User: The target is a cupin type-2 domain-containing protein from a Candidatus Rokubacteria bacterium.

Target sequence: MEERAMDELKVVRLDETEIVKFGPDAVYQLILGDDEGTTPIRTGIQTSQPGYVAPVHSHPYMEVLHILDGVAEAWLDGQEDRKVTLRKSDTIAIPPELPHSFRVVGDEVLRLLGTHASPKRIVNYKDGVKSDARGYRVLEP

Starting binder: SRELRRRIEALYRRVVEAIEEVETLEEWLALARVFVGARRLLELVRAGEGDEEEIERAYRELSAALEEYLREKRAR

Predicted complex (target, then binder):
Amino acid sequence: MEERAMDELKVVRLDETEIVKFGPDAVYQLILGDDEGTTPIRTGIQTSQPGYVAPVHSHPYMEVLHILDGVAEAWLDGQEDRKVTLRKSDTIAIPPELPHSFRVVGDEVLRLLGTHASPKRIVNYKDGVKSDARGYRVLEP
Amino acid sequence: SRELRRRIEALYRRVVEAIEEVETLEEWLALARVFVGARRLLELVRAGEGDEEEIERAYRELSAALEEYLREKRAR
């Protein structure tokens, strides 16, 4: 079904994107998507310092993480003994509704490209973490 | 020493505050090594581990790096 054809290439320059802080040790830059939900998917880059651990969370849609630089460990909640190690060029797909987390491994900054199979950012946190109206983590003082 | 611990705690707090004022990825990356270093020093002093002279030297290096970053940002 073809509805509105894209009339031109869409270009996003990373150095012109907003920096959203996920705390002192991680930042996020949306590169595809908007607050109005006009795109079928959302993509962005998270840059995380050594020692960063993502809050346990899930999405009502599939999330795909691709490692651009650094090393991560990822796991499903309750299966930490079955964690996987992800290095540059590795990809993991996380099915809908599965709570999960990841951490930065080693001494290098982790950079990953995240894709949400959704026009809106929706994050369901396990433990007390809240989302703002745009679906970004609210930072505690 | 307790004075060294207090200085490292202050450094860590200052770096976190500087990160809150970051506006670009370039700024954030420039602070990255200072943040990681300050957190490591804080962990060492809270645990009572490590050689105090080496910790103090690292503290001075990290503090100087933070001041340089702040000068460059203000001069922007």

Model: Every structure here, and every gain, loss or tie in binding, is computed rather than measured.

User: In the first trial, does R39Y weaken or strengthen binding to the target?

Model: It is predicted to weaken it, so the starting design remains the reference. R39, on the binder's second helix, forms a salt bridge with target D25. Tyrosine replaces that flexible, positive side chain with a neutral ring, and the variant has no reliable docked position.

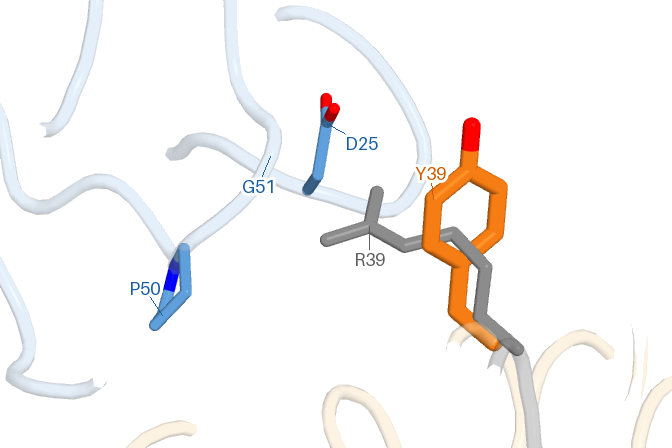
R39Y near target D25, P50 and G51, with the old side chain gray, the new one orange and target residues blue. Only one of the repeated predictions is pictured each time, with dashes for its possible hydrogen bonds; the text follows the consensus of the predictions, so the two can differ.

User: Do I19E, E21K and T24N together reduce the binder's affinity?

Model: Yes, predicted affinity falls, and the set is dropped. Binder I19, on the first helix, rests against target P24, while binder E21 and T24 make little contact. Putting a charge against proline's nonpolar ring is a plausible cause, but the new placement is uncertain and no substitution is isolated.

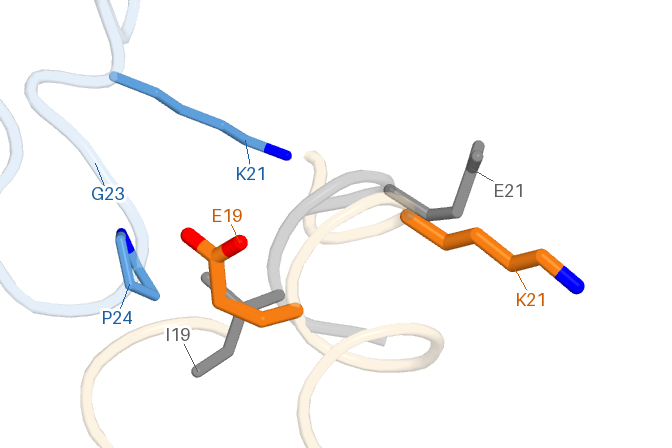
I19E and E21K near target K21, G23 and P24.

User: Does W28V compromise binding relative to the reference?

Model: Yes, the prediction is that it does, so W28 stays. From the second helix, this tryptophan covers target D25, A26, V27, T47, S48 and Q49. Valine is probably too small to span that patch, and the binder no longer docks convincingly.

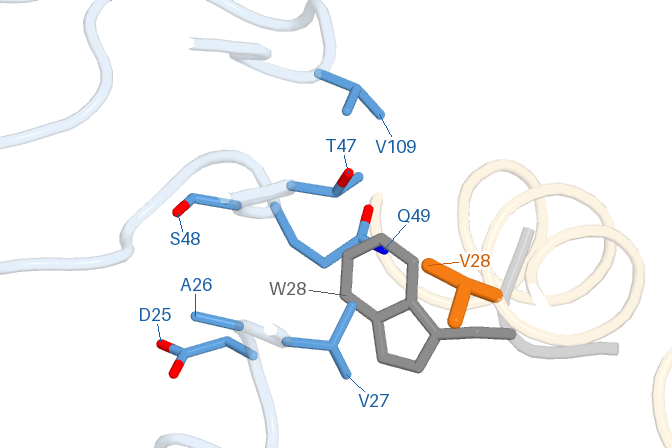
W28V beside target D25 to V27 and T47 to Q49.

User: Would the R39K variant bind better or worse than the reference?

Model: Neither; it is expected to bind about the same, and R39 is retained. Lysine only grazes target D25 and G51, so the salt bridge itself appears dispensable. Given the earlier tyrosine result, a flexible, positive side chain may simply suit this spot near an aspartate.

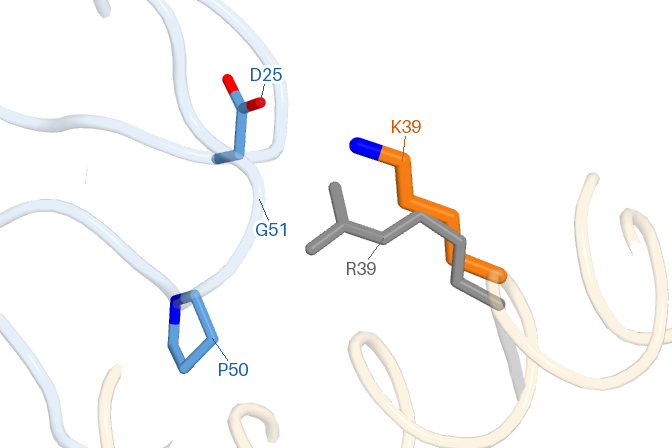
R39K near target D25, P50 and G51.

User: Do I8V, I19Y and F35Y weaken or strengthen binding?

Model: They strengthen predicted binding greatly, and this becomes the reference. Binder Y19 keeps the contact with target P24 and adds hydrogen bonds to Q49 and the K21 backbone. On the second helix, Y35 lies against target P24 and Q49 as phenylalanine did, and now hydrogen-bonds to D25. Binder position 8 makes no steady contact either way.

Elsewhere, binder W28 trades target D25 for V109, and binder V36 leaves target Q49. The new hydrogen bonds could help, but the credit cannot be divided from this trial.

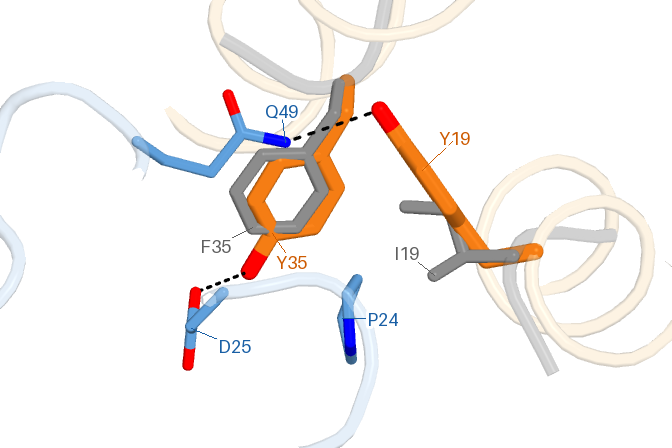
F35Y and I19Y with target P24, D25 and Q49.

User: Do W28Y, A32S and V34P reduce affinity?

Model: No, computed affinity increases, and all three are carried forward. Binder Y28 still covers target A26, V27, T47 and Q49, and adds hydrogen bonds to Q49 and the backbone of P24, D25 and A26. Binder S32 hydrogen-bonds to target Q49, which alanine only brushed, while position 34 has no steady contact before or after.

Binder Y35 also settles against target D25, and Y19 loses its bond to the K21 backbone. Hydroxyl groups seem to suit this polar patch, though their separate contributions are unknown.

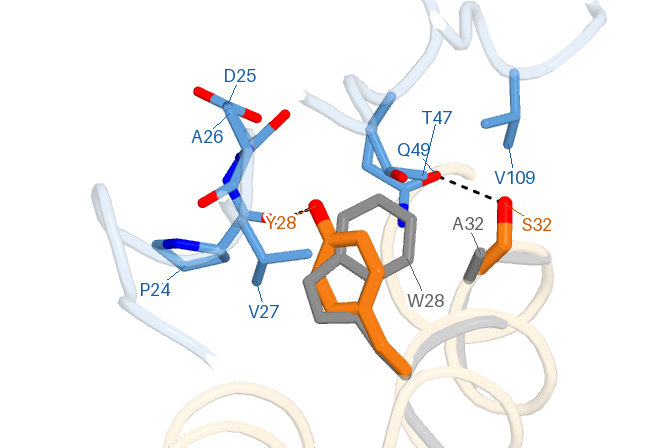
W28Y and A32S with target P24 to V27, T47, Q49 and V109.

User: Does E23A compromise binding relative to the new reference?

Model: No, it matches it in the predictions and is not adopted. Binder position 23 sits in the loop between the helices and hardly reaches target I19 with either side chain, which probably explains why its charge matters little.

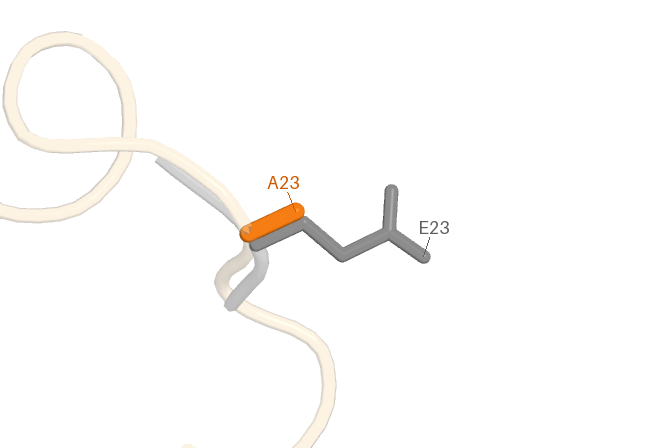
E23A, with no target residue close enough to be drawn.

User: Would Y19I bind better or worse than the reference?

Model: Better, by prediction, so the restored isoleucine joins the reference. In the preceding design, binder Y19 touches target K21, G23 and P24 and hydrogen-bonds to the G23 backbone. Isoleucine keeps only the P24 contact, so the contacts alone do not explain the gain. A compact nonpolar side chain may fit better now that binder Y28 is present.

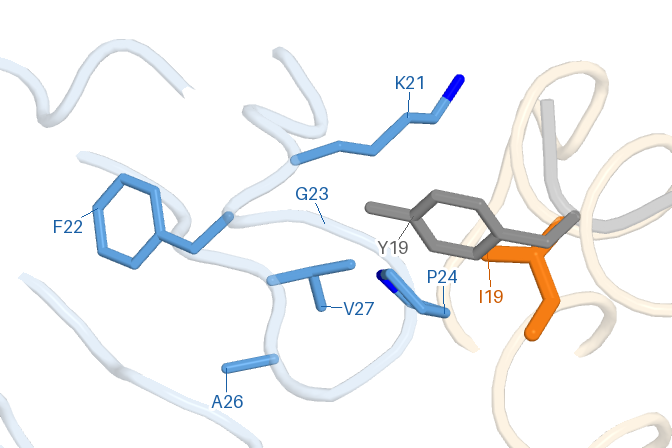
Y19I beside target K21 to P24, A26 and V27.

User: Does L29K weaken or strengthen binding?

Model: It weakens modelled binding, and L29 stays. This leucine on the binder's second helix leans on target V109. Lysine gives up that hydrophobic contact and brings a positive charge close to target R111, which likely repels it.

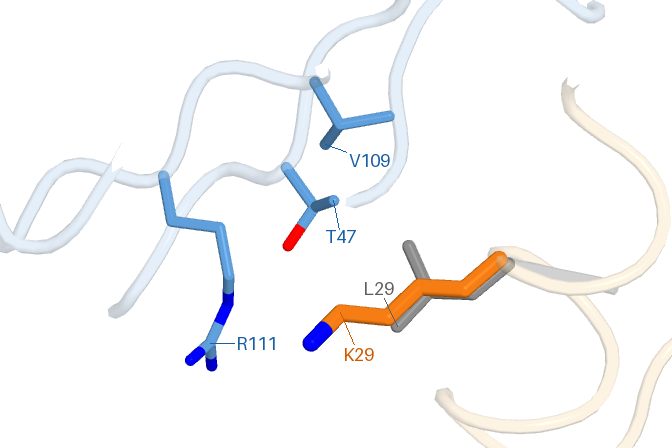
L29K near target T47, V109 and R111.

User: Do E21L, L25E and S32R reduce affinity?

Model: Yes, affinity is predicted to decrease, so none is kept. Binder L25, on the second helix, touches target T47; glutamate keeps that contact, adds a hydrogen bond and forms a salt bridge with R111. Binder R32 exchanges serine's bond to target Q49 for contact with Q49, P50 and V109 and a bond to the D107 backbone.

Binder position 21 loses its faint contact with target K21, and Y28's bond to target Q49 becomes a backbone bond. The added contacts do not explain the decline, though partly burying charged groups could cost more than they return.

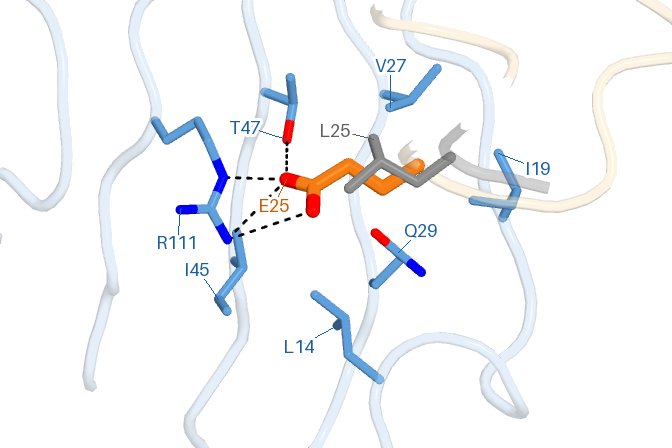
L25E among target I19, V27, Q29, T47 and R111.

User: Do L25A, Y28L and V36I compromise binding?

Model: Yes, severely in the predictions, and they are discarded. In the reference, binder L25 meets target T47, V36 meets P50, and Y28 bonds to the P24 to A26 backbone. The variant has no dependable placement. Losing the ring at 28 is a likely contributor, given W28V, but the other substitutions may share the cost.

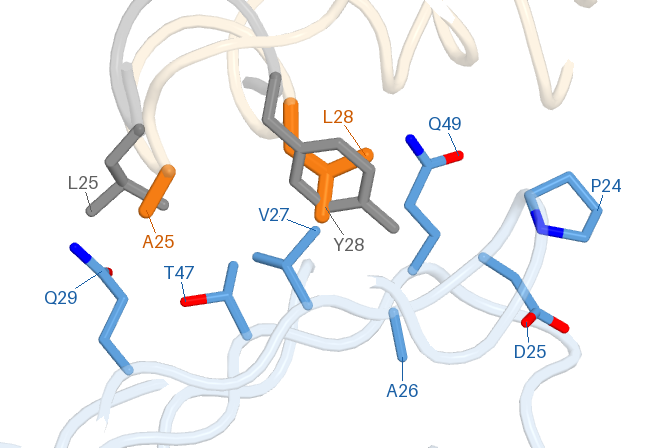
Y28L and L25A near target P24 to V27, T47 and Q49.

User: Would a variant with E20P, E23N and L25F bind better or worse?

Model: It is expected to bind far worse, leaving the reference unchanged. Binder E20, late in the first helix, makes a backbone hydrogen bond with target K21, and proline could distort that geometry. Phenylalanine at 25 might crowd target T47, whereas binder position 23 has little contact to lose. With no trustworthy model of the complex, these remain guesses.

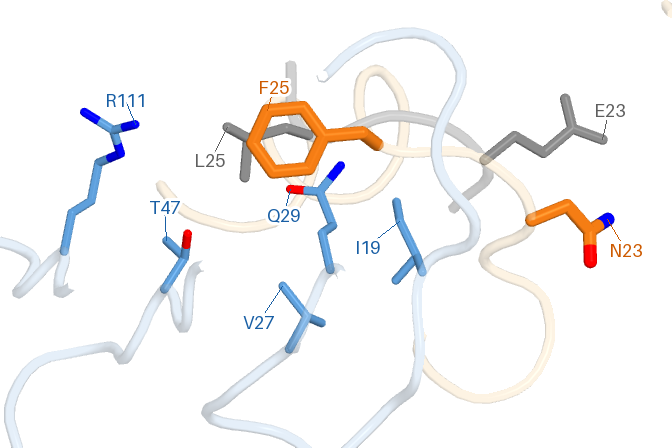
L25F and E23N near target I19, V27, Q29, T47 and R111.

User: Does Y35F weaken or strengthen binding?

Model: Neither; predicted binding is steady, and Y35 remains. Phenylalanine still lies against target P24, D25 and Q49. The hydrogen bond to D25 disappears, as does binder R39's salt bridge to it, which suggests that the ring matters more here than either polar link.

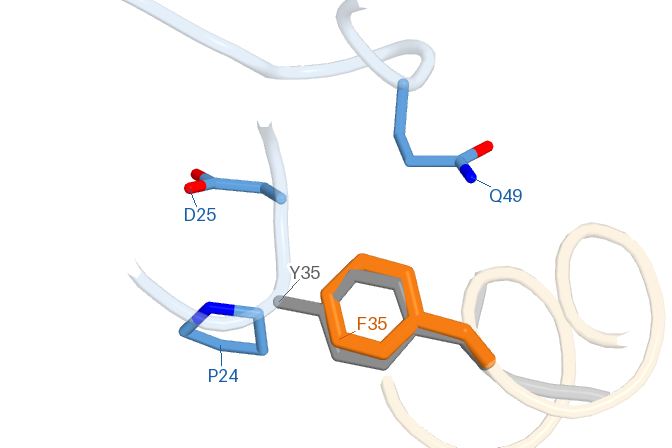
Y35F against target P24, D25 and Q49.

User: Do Y28F, Y35L and V36R reduce affinity?

Model: Yes, computed affinity drops, and the reference stands. Binder F28 covers much the same patch as tyrosine but makes none of its hydrogen bonds. Binder L35 retains only target Q49, and R36 leaves P50 to skim D107. Binder R39 also loses its bond to the target's P50 backbone. Any of these losses could contribute.

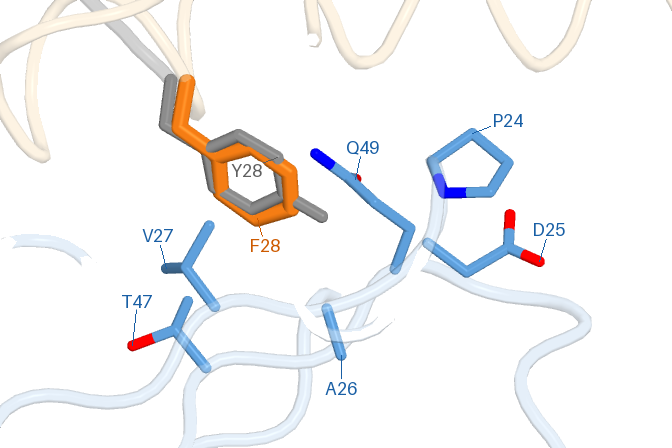
Y28F beside target P24 to V27, T47 and Q49.

User: Do L25E, L29D and Y35W compromise binding?

Model: Yes, the predicted loss is large, so they are set aside. Acids replace the binder leucines that meet target T47 and V109, and a bulkier ring replaces the tyrosine against P24, D25 and Q49. The docking becomes uncertain. Lost hydrophobic contact or crowding could be responsible, despite the positive target R111 nearby.

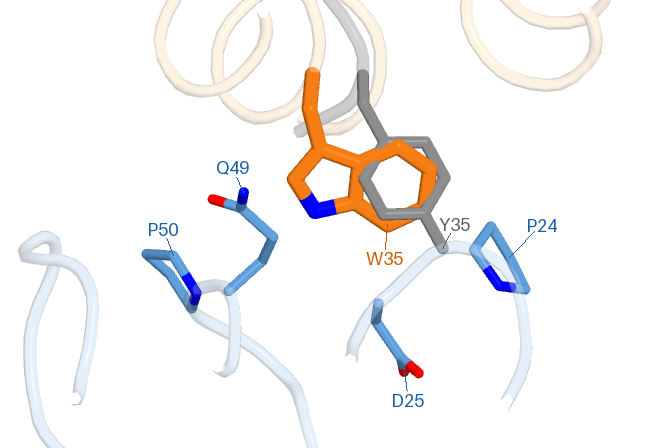
Y35W near target P24, D25, Q49 and P50.

User: Would E20F, L25K and L29T together bind better or worse than the reference?

Model: Far worse, as modelled, and none carries forward. Binder F20 keeps the backbone bond to target K21 and adds contact with K21, G23, P24 and L139. However, binder K25 abandons target T47 for L14, and T29 loses V109. The new aromatic contacts apparently fail to make up for losing both leucines.

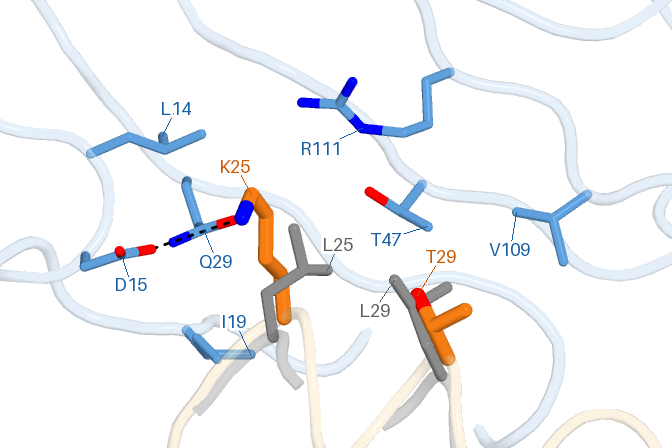
L25K and L29T near target L14, T47, V109 and R111.

User: Do E23Y, Y28V and S32R weaken or strengthen binding?

Model: They sharply weaken predicted binding and are not kept. The binder loses Y28's ring and hydrogen bonds, along with the serine that bonds to target Q49, and no clear binding position emerges. Valine at 28 is a likely cause, since it also hurts when replacing tryptophan alone. The effects of R32 and the loop tyrosine cannot be separated out.

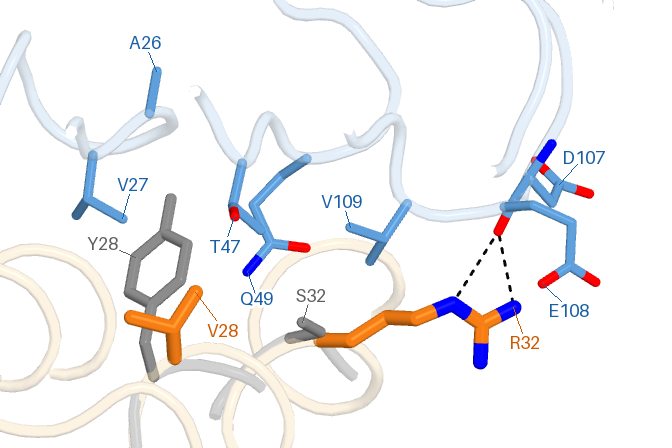
Y28V and S32R near target A26, V27, T47, Q49 and V109.

User: Do V22A, L29N and R39Y reduce affinity?

Model: Yes, predicted affinity falls steeply, and the reference holds. There, binder V22 in the loop makes a backbone bond with target K21, L29 meets V109, and R39 engages D25 and the P50 backbone. The variant cannot be placed reliably. R39Y is unfavorable alone in the starting design, and asparagine probably suits V109 poorly, while alanine could in principle keep the backbone bond.

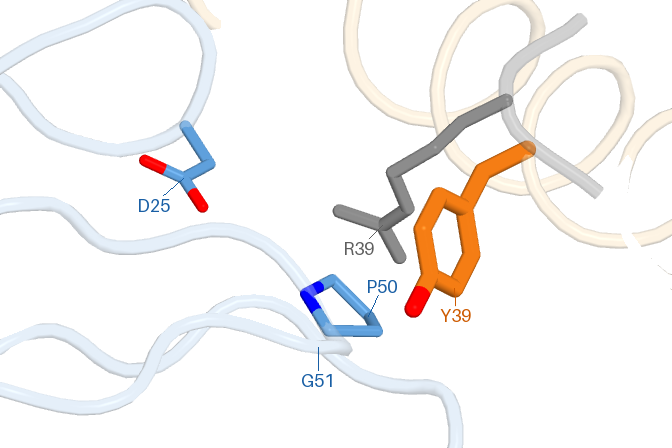
R39Y near target D25, P50 and G51.

User: Which design comes out best, and what does this target want from a binder?

Model: The best is the reference reached with Y19I, which carries I8V, W28Y, A32S, V34P and F35Y relative to the start. It is predicted to bind far better than the starting design, with a confidently modelled interface.

Final binder: SRELRRRVEALYRRVVEAIEEVETLEEYLALSRPYVGARRLLELVRAGEGDEEEIERAYRELSAALEEYLREKRAR

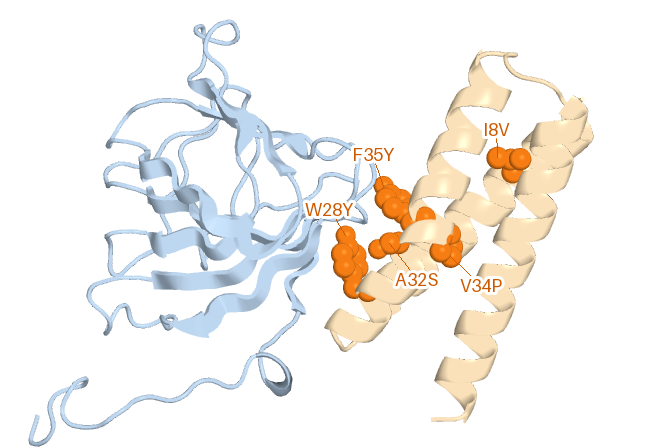
The whole final complex, with the target pale blue, the binder pale orange and side chains that differ from the start as orange spheres.

The predictions favor an aromatic ring at binder position 28, spanning target A26, V27, T47 and Q49. Tyrosine, which also bonds to the P24 to A26 backbone, does best in the company of binder S32, a small polar partner for target Q49. Binder position 35 takes tyrosine or phenylalanine against target P24, D25 and Q49.

Around these rings, they favor nonpolar binder side chains: V16 and I19 on target P24, L25 on T47, L29 on V109 and V36 on P50. The best design also keeps backbone bonds from binder E20 and V22 to target K21. Arginine or lysine suits binder position 39, and position 23 tolerates alanine.

They disfavor small aliphatic residues at binder position 28, tyrosine at 39, and lysine at 29 beside target R111. Charged or polar replacements for the binder's interface leucines appear only in variants predicted to bind worse, even when they add a salt bridge.